The starting design was a 68-residue minibinder that laid two helices against its target, a poly(A) polymerase from Eubacteriales, whose sequence here may represent just one domain.

Target: MTLENISNIDGLFAVINQCTGNVELISDEGDCINLKSRLAQYMTVAGAFSDGYIRSLRLRVEKDEDKVRIFDFILSGEAEK

Starting design: NNESSSERKERFLRKSKIIIEKLVKLFKKKLDELAEEDGGITEEIKEQMLRDFRNEAERIARVLLKLV

Modelled complex:
């Protein structure tokens, strides 16, 4: 699934931390990062998106209930706060 | 506000280097504490864990660089 135009980065990772299955960031080349890892979260927030904005993020989400959880975060408008 | 793609990537590389060194220092402090506990880790295991941690952080940085 692809997320776009995320300004509520803290909220995104709060939702990811509520997930019970795997949530991975995927590159176009098939590389992946486990986004439930504290190391990956810190580096993503502090390094890649330190201006507080994610233009595009591609995720592999293992469990359907976790997909719903993330979709609700997006559709509710929380991602833009 | 007209930062080029090259300038964003260079800024990311500078930040990543600083972040990785800070995280390695903090992790080493934690590993030193574990090495002092009864039944703690050996010096050899500690050094391997530090190498693995740094390598993983650097791998994450390389993947994130493609997204900046």
């Amino acid at each position: 699934m692809t997320l776009e135009n995320i300004s509520n980065i803290d909220g995104l990772f709060a939702v990811i931390n509520q997930c019970t299955g795997n949530v991975e960031l995927i590159s176009d080349e098939g590389d992946c990062i486990n986004l439930k890892s504290r190391l990956a979260q810190y580096m993503t927030v502090a390094g890649a998106f330190s201006d507080g904005y994610i233009r595009s993020l591609r995720l592999r989400v293992e469990k359907d209930e976790d997909k719903v959880r993330i979709f609700d975060f997006i559709l509710s408008g929380e991602a833009e706060k | 506000n007209n930062e080029s793609s090259s300038e964003r990537k260079e800024r990311f590389l500078r930040k990543s280097k600083i972040i990785i060194e800070k995280l390695v220092k903090l992790f080493k402090k934690k590993l030193d504490e574990l090495a002092e506990e009864d039944g703690g880790i050996t010096e050899e295991i500690k050094e391997q864990m530090l190498r693995d941690f740094r390598n993983e952080a650097e791998r994450i940085a390389r993947v994130l660089l493609k997204l900046v």

The binder's first helix followed a helical stretch of the target from Tyr42 to Ala48. Its second helix covered the target's Leu39 and Met43, then crossed strand residues including Ile33 and Leu25. None of these binders was made or assayed, so every structure and binding effect is a prediction. Each variant was built on the best design so far, called the parent, and compared with it.

The first variant changed Ala61 to Met and Leu64 to Tyr. Ala61 had only grazed the target's Met43, while Leu64 had rested against Ile33, Met43 and Ala48. Introducing the pair decreased predicted affinity. Met61 still made little contact. Tyr64 reached the target's Ile33, Leu35 and Phe49 and formed hydrogen bonds to Thr44 and the Ala40 backbone, but left Met43 and Ala48. Contacts along the first helix shifted too, suggesting that the added bulk altered how the binder sat.

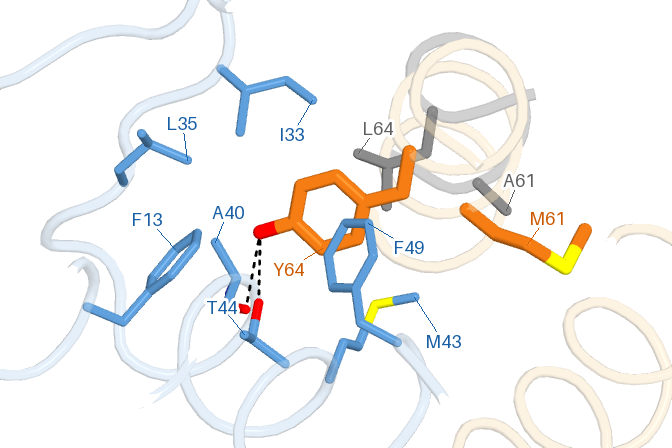
Leu64 to Tyr and Ala61 to Met near Ile33, Met43 and Thr44, with old side chains gray, new ones orange and target residues blue. In every panel, a dashed line is a polar contact in that particular model; the text counts only contacts that most of the models share.

Next came Glu56 to Asp and Ala57 to Val. Both original residues had touched the target's Leu39, and Ala57 also met Met43. Predicted engagement of the target waned, and the binder could not be placed reliably. Aspartate has less reach than glutamate, and branched valine is bulkier and less suited to helices than alanine, so either could have disturbed the fit.

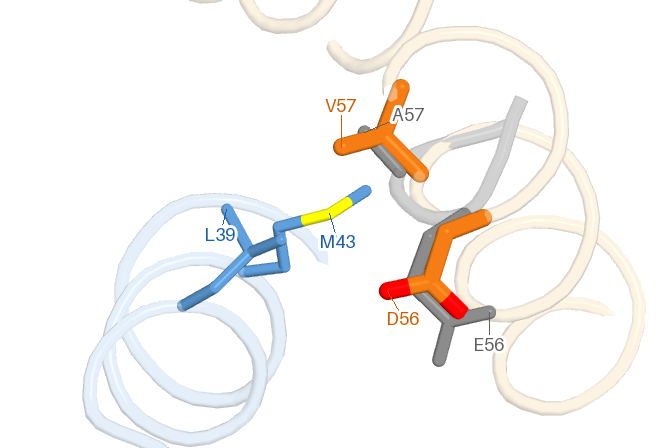
Ala57 to Val and Glu56 to Asp beside the target's Leu39 and Met43.

Another variant combined Ile19 to Ser with Arg59 to Phe. Ile19 had lain against the target's Tyr42 and Ala46, and Arg59 had donated a hydrogen bond to the backbone of Cys32. As a result of these replacements, predicted affinity was lost, and the binding mode became uncertain. Serine offers little nonpolar surface, and a phenylalanine side chain cannot donate that bond.

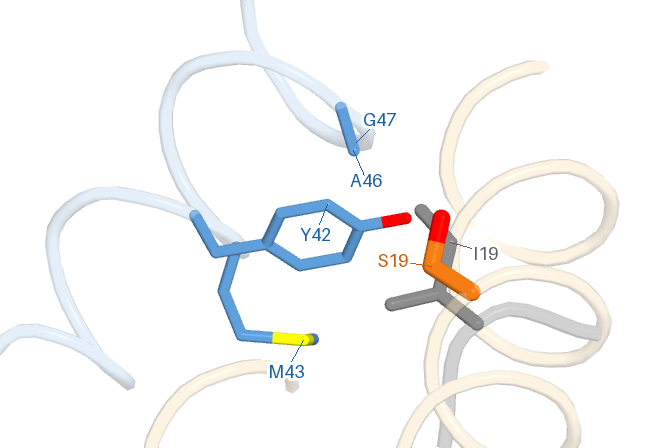
Ile19 to Ser near the target's Tyr42, Met43 and Ala46.

Glu56 to Trp was then paired with Leu67 to Glu, at positions that had contacted the target's Leu39 and Leu25, respectively. Introducing them greatly decreased predicted affinity and left no dependable model of the complex. A charge beside nonpolar Leu25 may have been costly, as may the large ring at position 56.

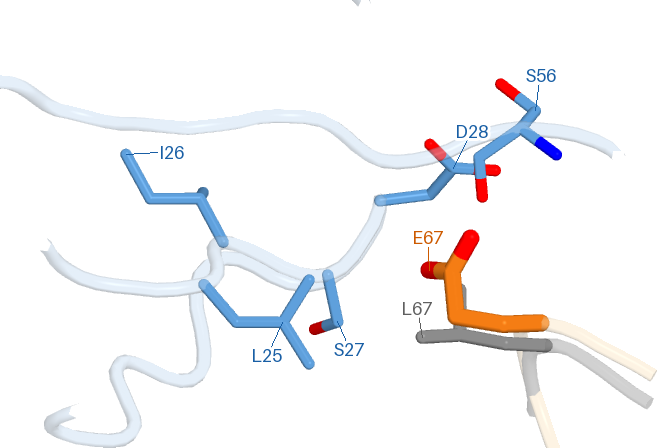
Leu67 to Glu near the target's Leu25, Ser27 and Asp28.

The next replacements were Gly39 to Pro, in a binder loop without steady target contact, and Val63 to Ile, which had sat against the target's Asp31 and Ile33. Predicted engagement persisted essentially unchanged. Ile63 kept both contacts and Pro39 made no steady ones, although the binder's Lys66 lost its salt bridge to Asp31. Position 63 apparently tolerated an extra carbon, but the starting design remained the parent.

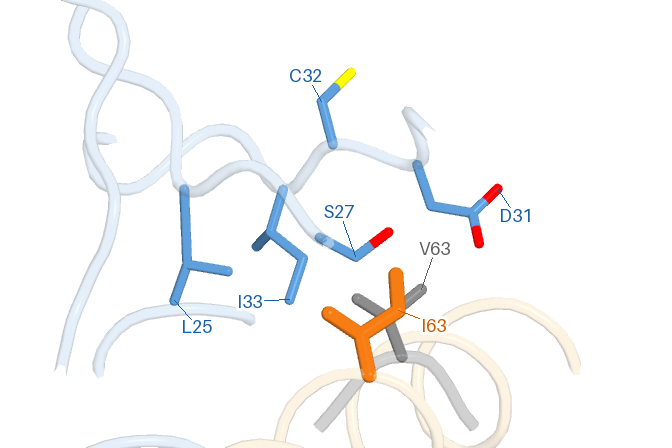
Val63 to Ile beside the target's Asp31 and Ile33.

Phe12 to Ile came together with Ala57 to Trp. Phe12 had covered the target's Gly47 and Ala48, and Ala57 had faced Leu39 and Met43. As a result, much predicted affinity was lost, along with any well-defined placement. Small target residues offer a shallow surface that can suit a flat ring, so removing Phe12 may have hurt, while tryptophan probably crowded position 57.

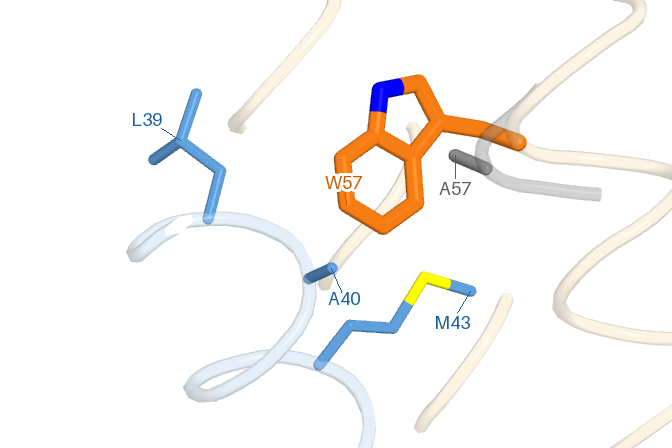
Ala57 to Trp by the target's Leu39, Ala40 and Met43.

The following variant changed Ile19 to Asn and Ala57 to Met, altering the contacts with the target's Tyr42 and Ala46 and with its Leu39 and Met43. Introducing these replacements sharply decreased predicted affinity, and the binder's position was unresolved. A polar amide on a nonpolar patch and extra bulk at position 57 were both plausible causes.

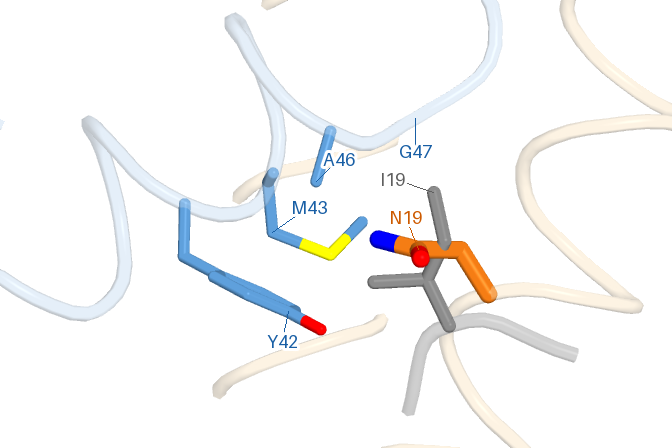
Ile19 to Asn near the target's Tyr42 and Ala46.

Ile19 to Glu and Arg59 to Gln revisited the residues that had met the target's Tyr42 and Ala46 and its Cys32 backbone. Predicted engagement waned, again without a trustworthy binding mode. Glutamate would bring charge to a nonpolar surface, and glutamine, though a hydrogen bond donor, may have been too short to stand in for arginine.

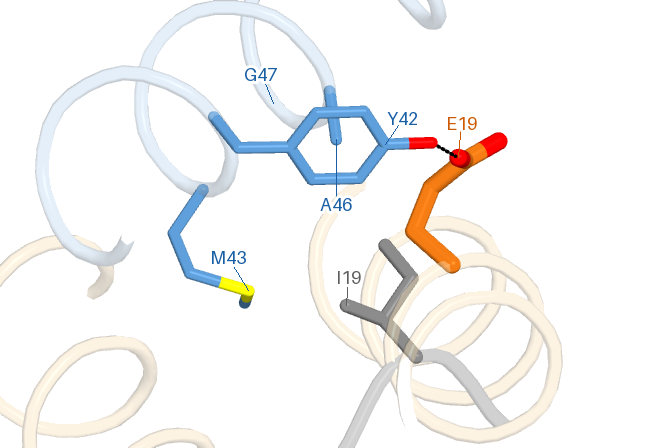
Ile19 to Glu near the target's Tyr42, Met43 and Ala46.

Ile60 to Tyr and Leu64 to Asn addressed the middle of the interface. Both original residues had touched the target's Ile33 and Met43, with Ile60 also meeting Leu39 and Ala40, and Leu64 meeting Ala48. As a result of the pair, predicted affinity fell steeply and no credible arrangement emerged. Tyrosine may have overfilled one hydrophobic site while asparagine left its neighbor poorly covered.

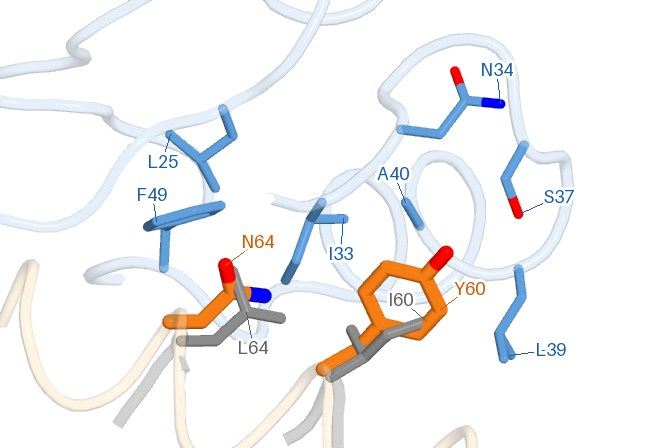
Ile60 to Tyr and Leu64 to Asn near the target's Ile33, Leu39 and Ala40.

Leu23 to Ala was combined with Phe53 to His. Leu23 had leaned on the target's Tyr42, and Phe53 on Leu39. Introducing the two increased predicted affinity, and this variant became the parent. Both new residues kept those partners, and the binder's Ile19 additionally reached Met43. Smaller side chains may have let the first helix settle more closely, though neither replacement was tested alone.

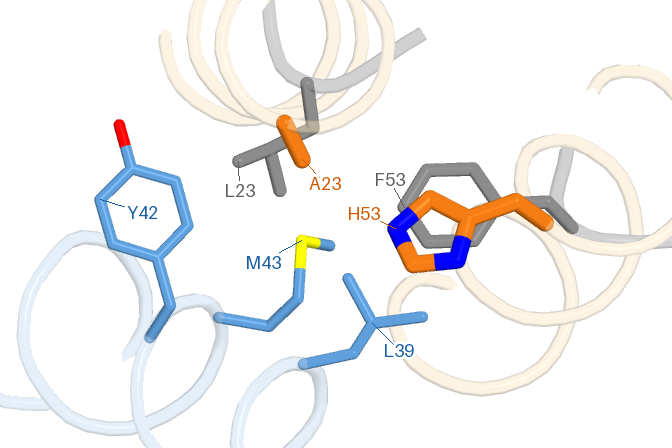
Leu23 to Ala and Phe53 to His by the target's Leu39, Tyr42 and Met43.

On this parent, His53 to Phe restored the original ring at the contact with the target's Leu39, while Ala61 to Leu changed a residue that only brushed Met43. Predicted engagement waned greatly, and the complex could not be modelled with confidence. Histidine may have suited position 53 better, but leucine could also have lacked room at position 61, where methionine had accompanied an earlier decline.

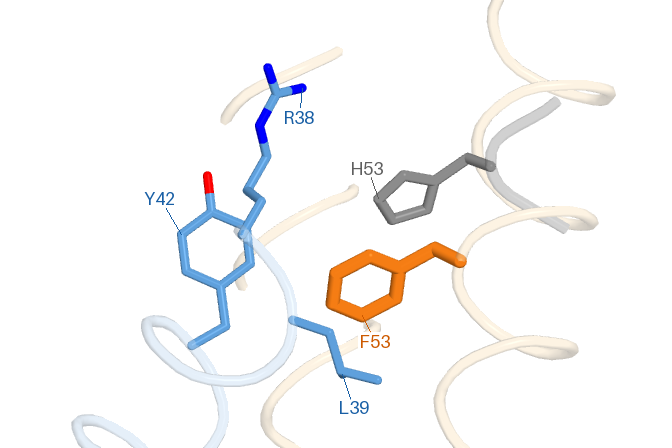
His53 to Phe near the target's Arg38, Leu39 and Tyr42.

Next were Ile19 to Leu and Lys30 to Glu. Ile19 now contacted the target's Tyr42, Met43 and Ala46, whereas Lys30 had no steady partner. As a result of these replacements, predicted affinity was gained, and both were carried forward. Leu19 lay against Tyr42 and Ala46, and its backbone formed a hydrogen bond with Tyr42. Glu30 made a salt bridge to the target's Arg38. Complementary charge and a better-shaped hydrophobic side chain may each have contributed.

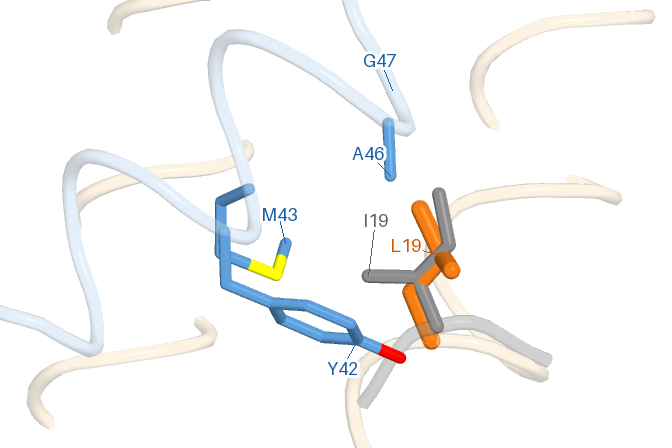
Ile19 to Leu beside the target's Tyr42, Met43 and Ala46.

Ala57 to Leu was then tried with Lys66 to Arg. In the parent, Ala57 touched the target's Leu39, and Lys66 formed salt bridges to Glu29 and Asp31. Introducing the pair greatly decreased predicted affinity. Leu57 reached Met43 as well as Leu39, but Arg66 bridged only to Glu29. The binder also lost the Glu30 salt bridge to Arg38 and a contact between Leu64 and the target's Thr44. Bulk at position 57 may have wedged the surfaces apart, consistent with the other enlargements there.

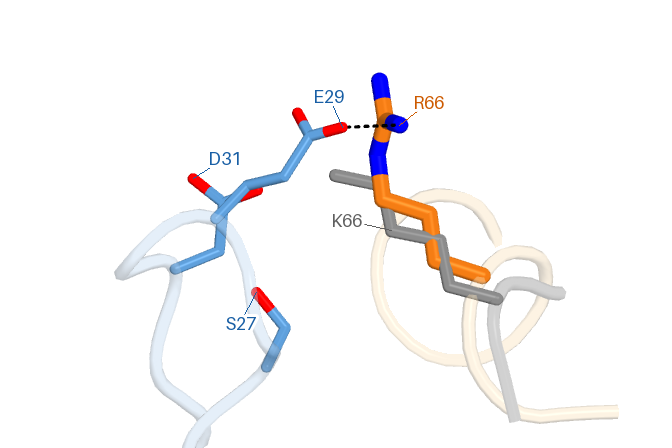
Lys66 to Arg near the target's Ser27, Glu29 and Asp31.

Leu19 to Ile and Ala23 to His changed two residues that had touched the target's Tyr42, with Leu19 also meeting Ala46. Predicted engagement waned markedly. Ile19 contacted Met43 and Ala46 but lost Tyr42, including the hydrogen bond. His23 met Tyr42 and Leu39, while the binder's His53 lost Leu39 and Glu30 lost Arg38. The larger residue at position 23 may have displaced its neighbors, although the reversal at position 19 could share responsibility.

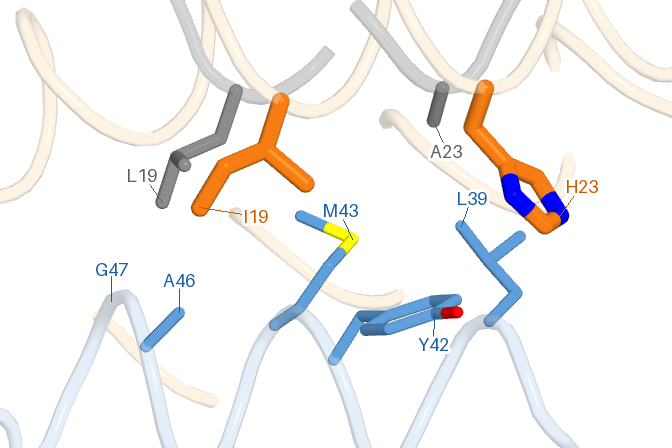
Leu19 to Ile and Ala23 to His near the target's Leu39, Tyr42 and Ala46.

Leu19 to His came with Leu64 to Ile. Leu19 had rested on the target's Tyr42 and Ala46, and Leu64 had spanned Ile33, Met43, Thr44 and Ala48. As a result, predicted affinity was lost. His19 retained both partners and hydrogen-bonded to Tyr42, but Ile64 kept only Thr44. Isoleucine branches nearer the backbone than leucine and probably could not fill the same space.

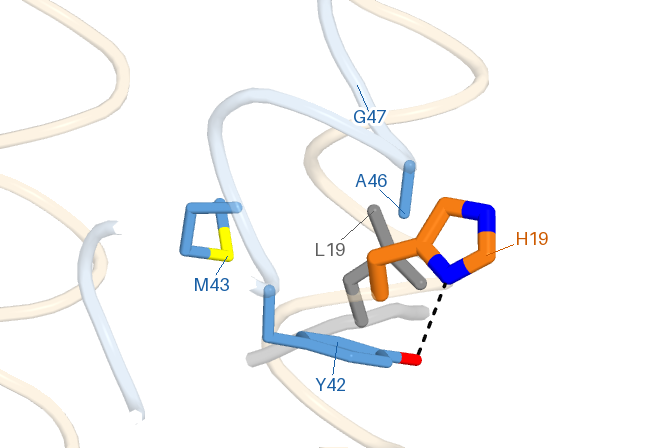
Leu19 to His beside the target's Tyr42 and Ala46.

Ala23 to Val and Ile60 to Trp altered the contact with the target's Tyr42 and the site formed by its Ile33, Leu39, Ala40 and Met43. Introducing them severely decreased predicted affinity, leaving the binder without a reliable placement. Both added volume where earlier variants had hinted that room was limited.

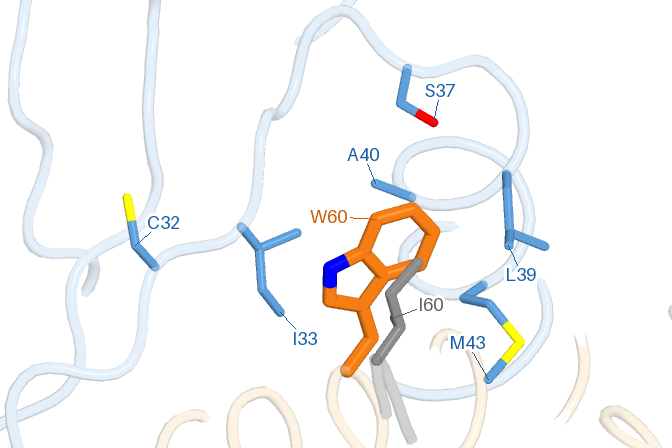
Ile60 to Trp among the target's Ile33, Leu39, Ala40 and Met43.

Gly39 to Pro returned in the binder's noncontacting loop, this time with Leu67 to Ile, whose original side chain had touched the target's Leu25. Predicted engagement intensified, and both replacements were kept. Ile67 met Ser27 and Phe49 as well as Leu25, and the binder's Lys66 gained contact with Ser27. Isoleucine's shape seemed to suit this patch. Pro39 still had no steady target contact, but a benefit from stiffening the loop could not be excluded.

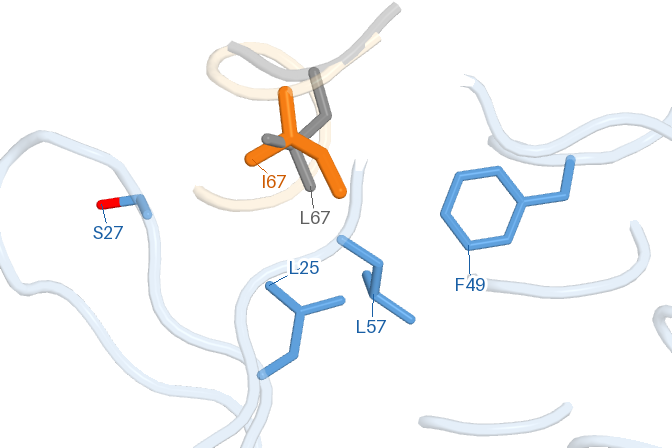
Leu67 to Ile among the target's Leu25, Ser27 and Phe49.

This last variant was the best overall, with a confidently modelled interface and far better predicted binding than the start. It carried Ile19 to Leu, Leu23 to Ala, Lys30 to Glu, Gly39 to Pro, Phe53 to His and Leu67 to Ile.

Final design: NNESSSERKERFLRKSKILIEKAVKLFKKELDELAEEDPGITEEIKEQMLRDHRNEAERIARVLLKIV

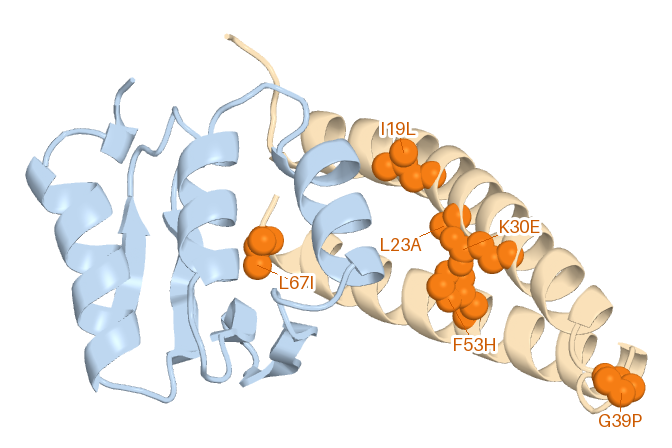
The final complex, with the target pale blue, the binder pale orange and side chains that differ from the start as orange spheres.

Because replacements always came in pairs, individual preferences remained inferences. The predictions favored a closely fitted aliphatic core, with binder Ile60 and Leu64 over the target's Ile33 and Met43, Leu19 against Tyr42 and Ala46, and Ile67 by Leu25 and Phe49. Around it, they favored alanine at binder positions 23, 57 and 61, His53 and Glu56 beside the target's Leu39, and Phe12 over Gly47 and Ala48, with valine or isoleucine tolerated at position 63. At the rim, the favored design matched binder Glu30 to the target's Arg38, Lys66 to Glu29 and Asp31, Arg11 to Asp51, and Arg59 to the Cys32 backbone, though Arg8 remained near the like-charged target Arg55. The predictions argued against enlarging the three alanines, putting aromatic rings at positions 60 or 64, and placing polar or charged side chains at positions 19, 64 or 67.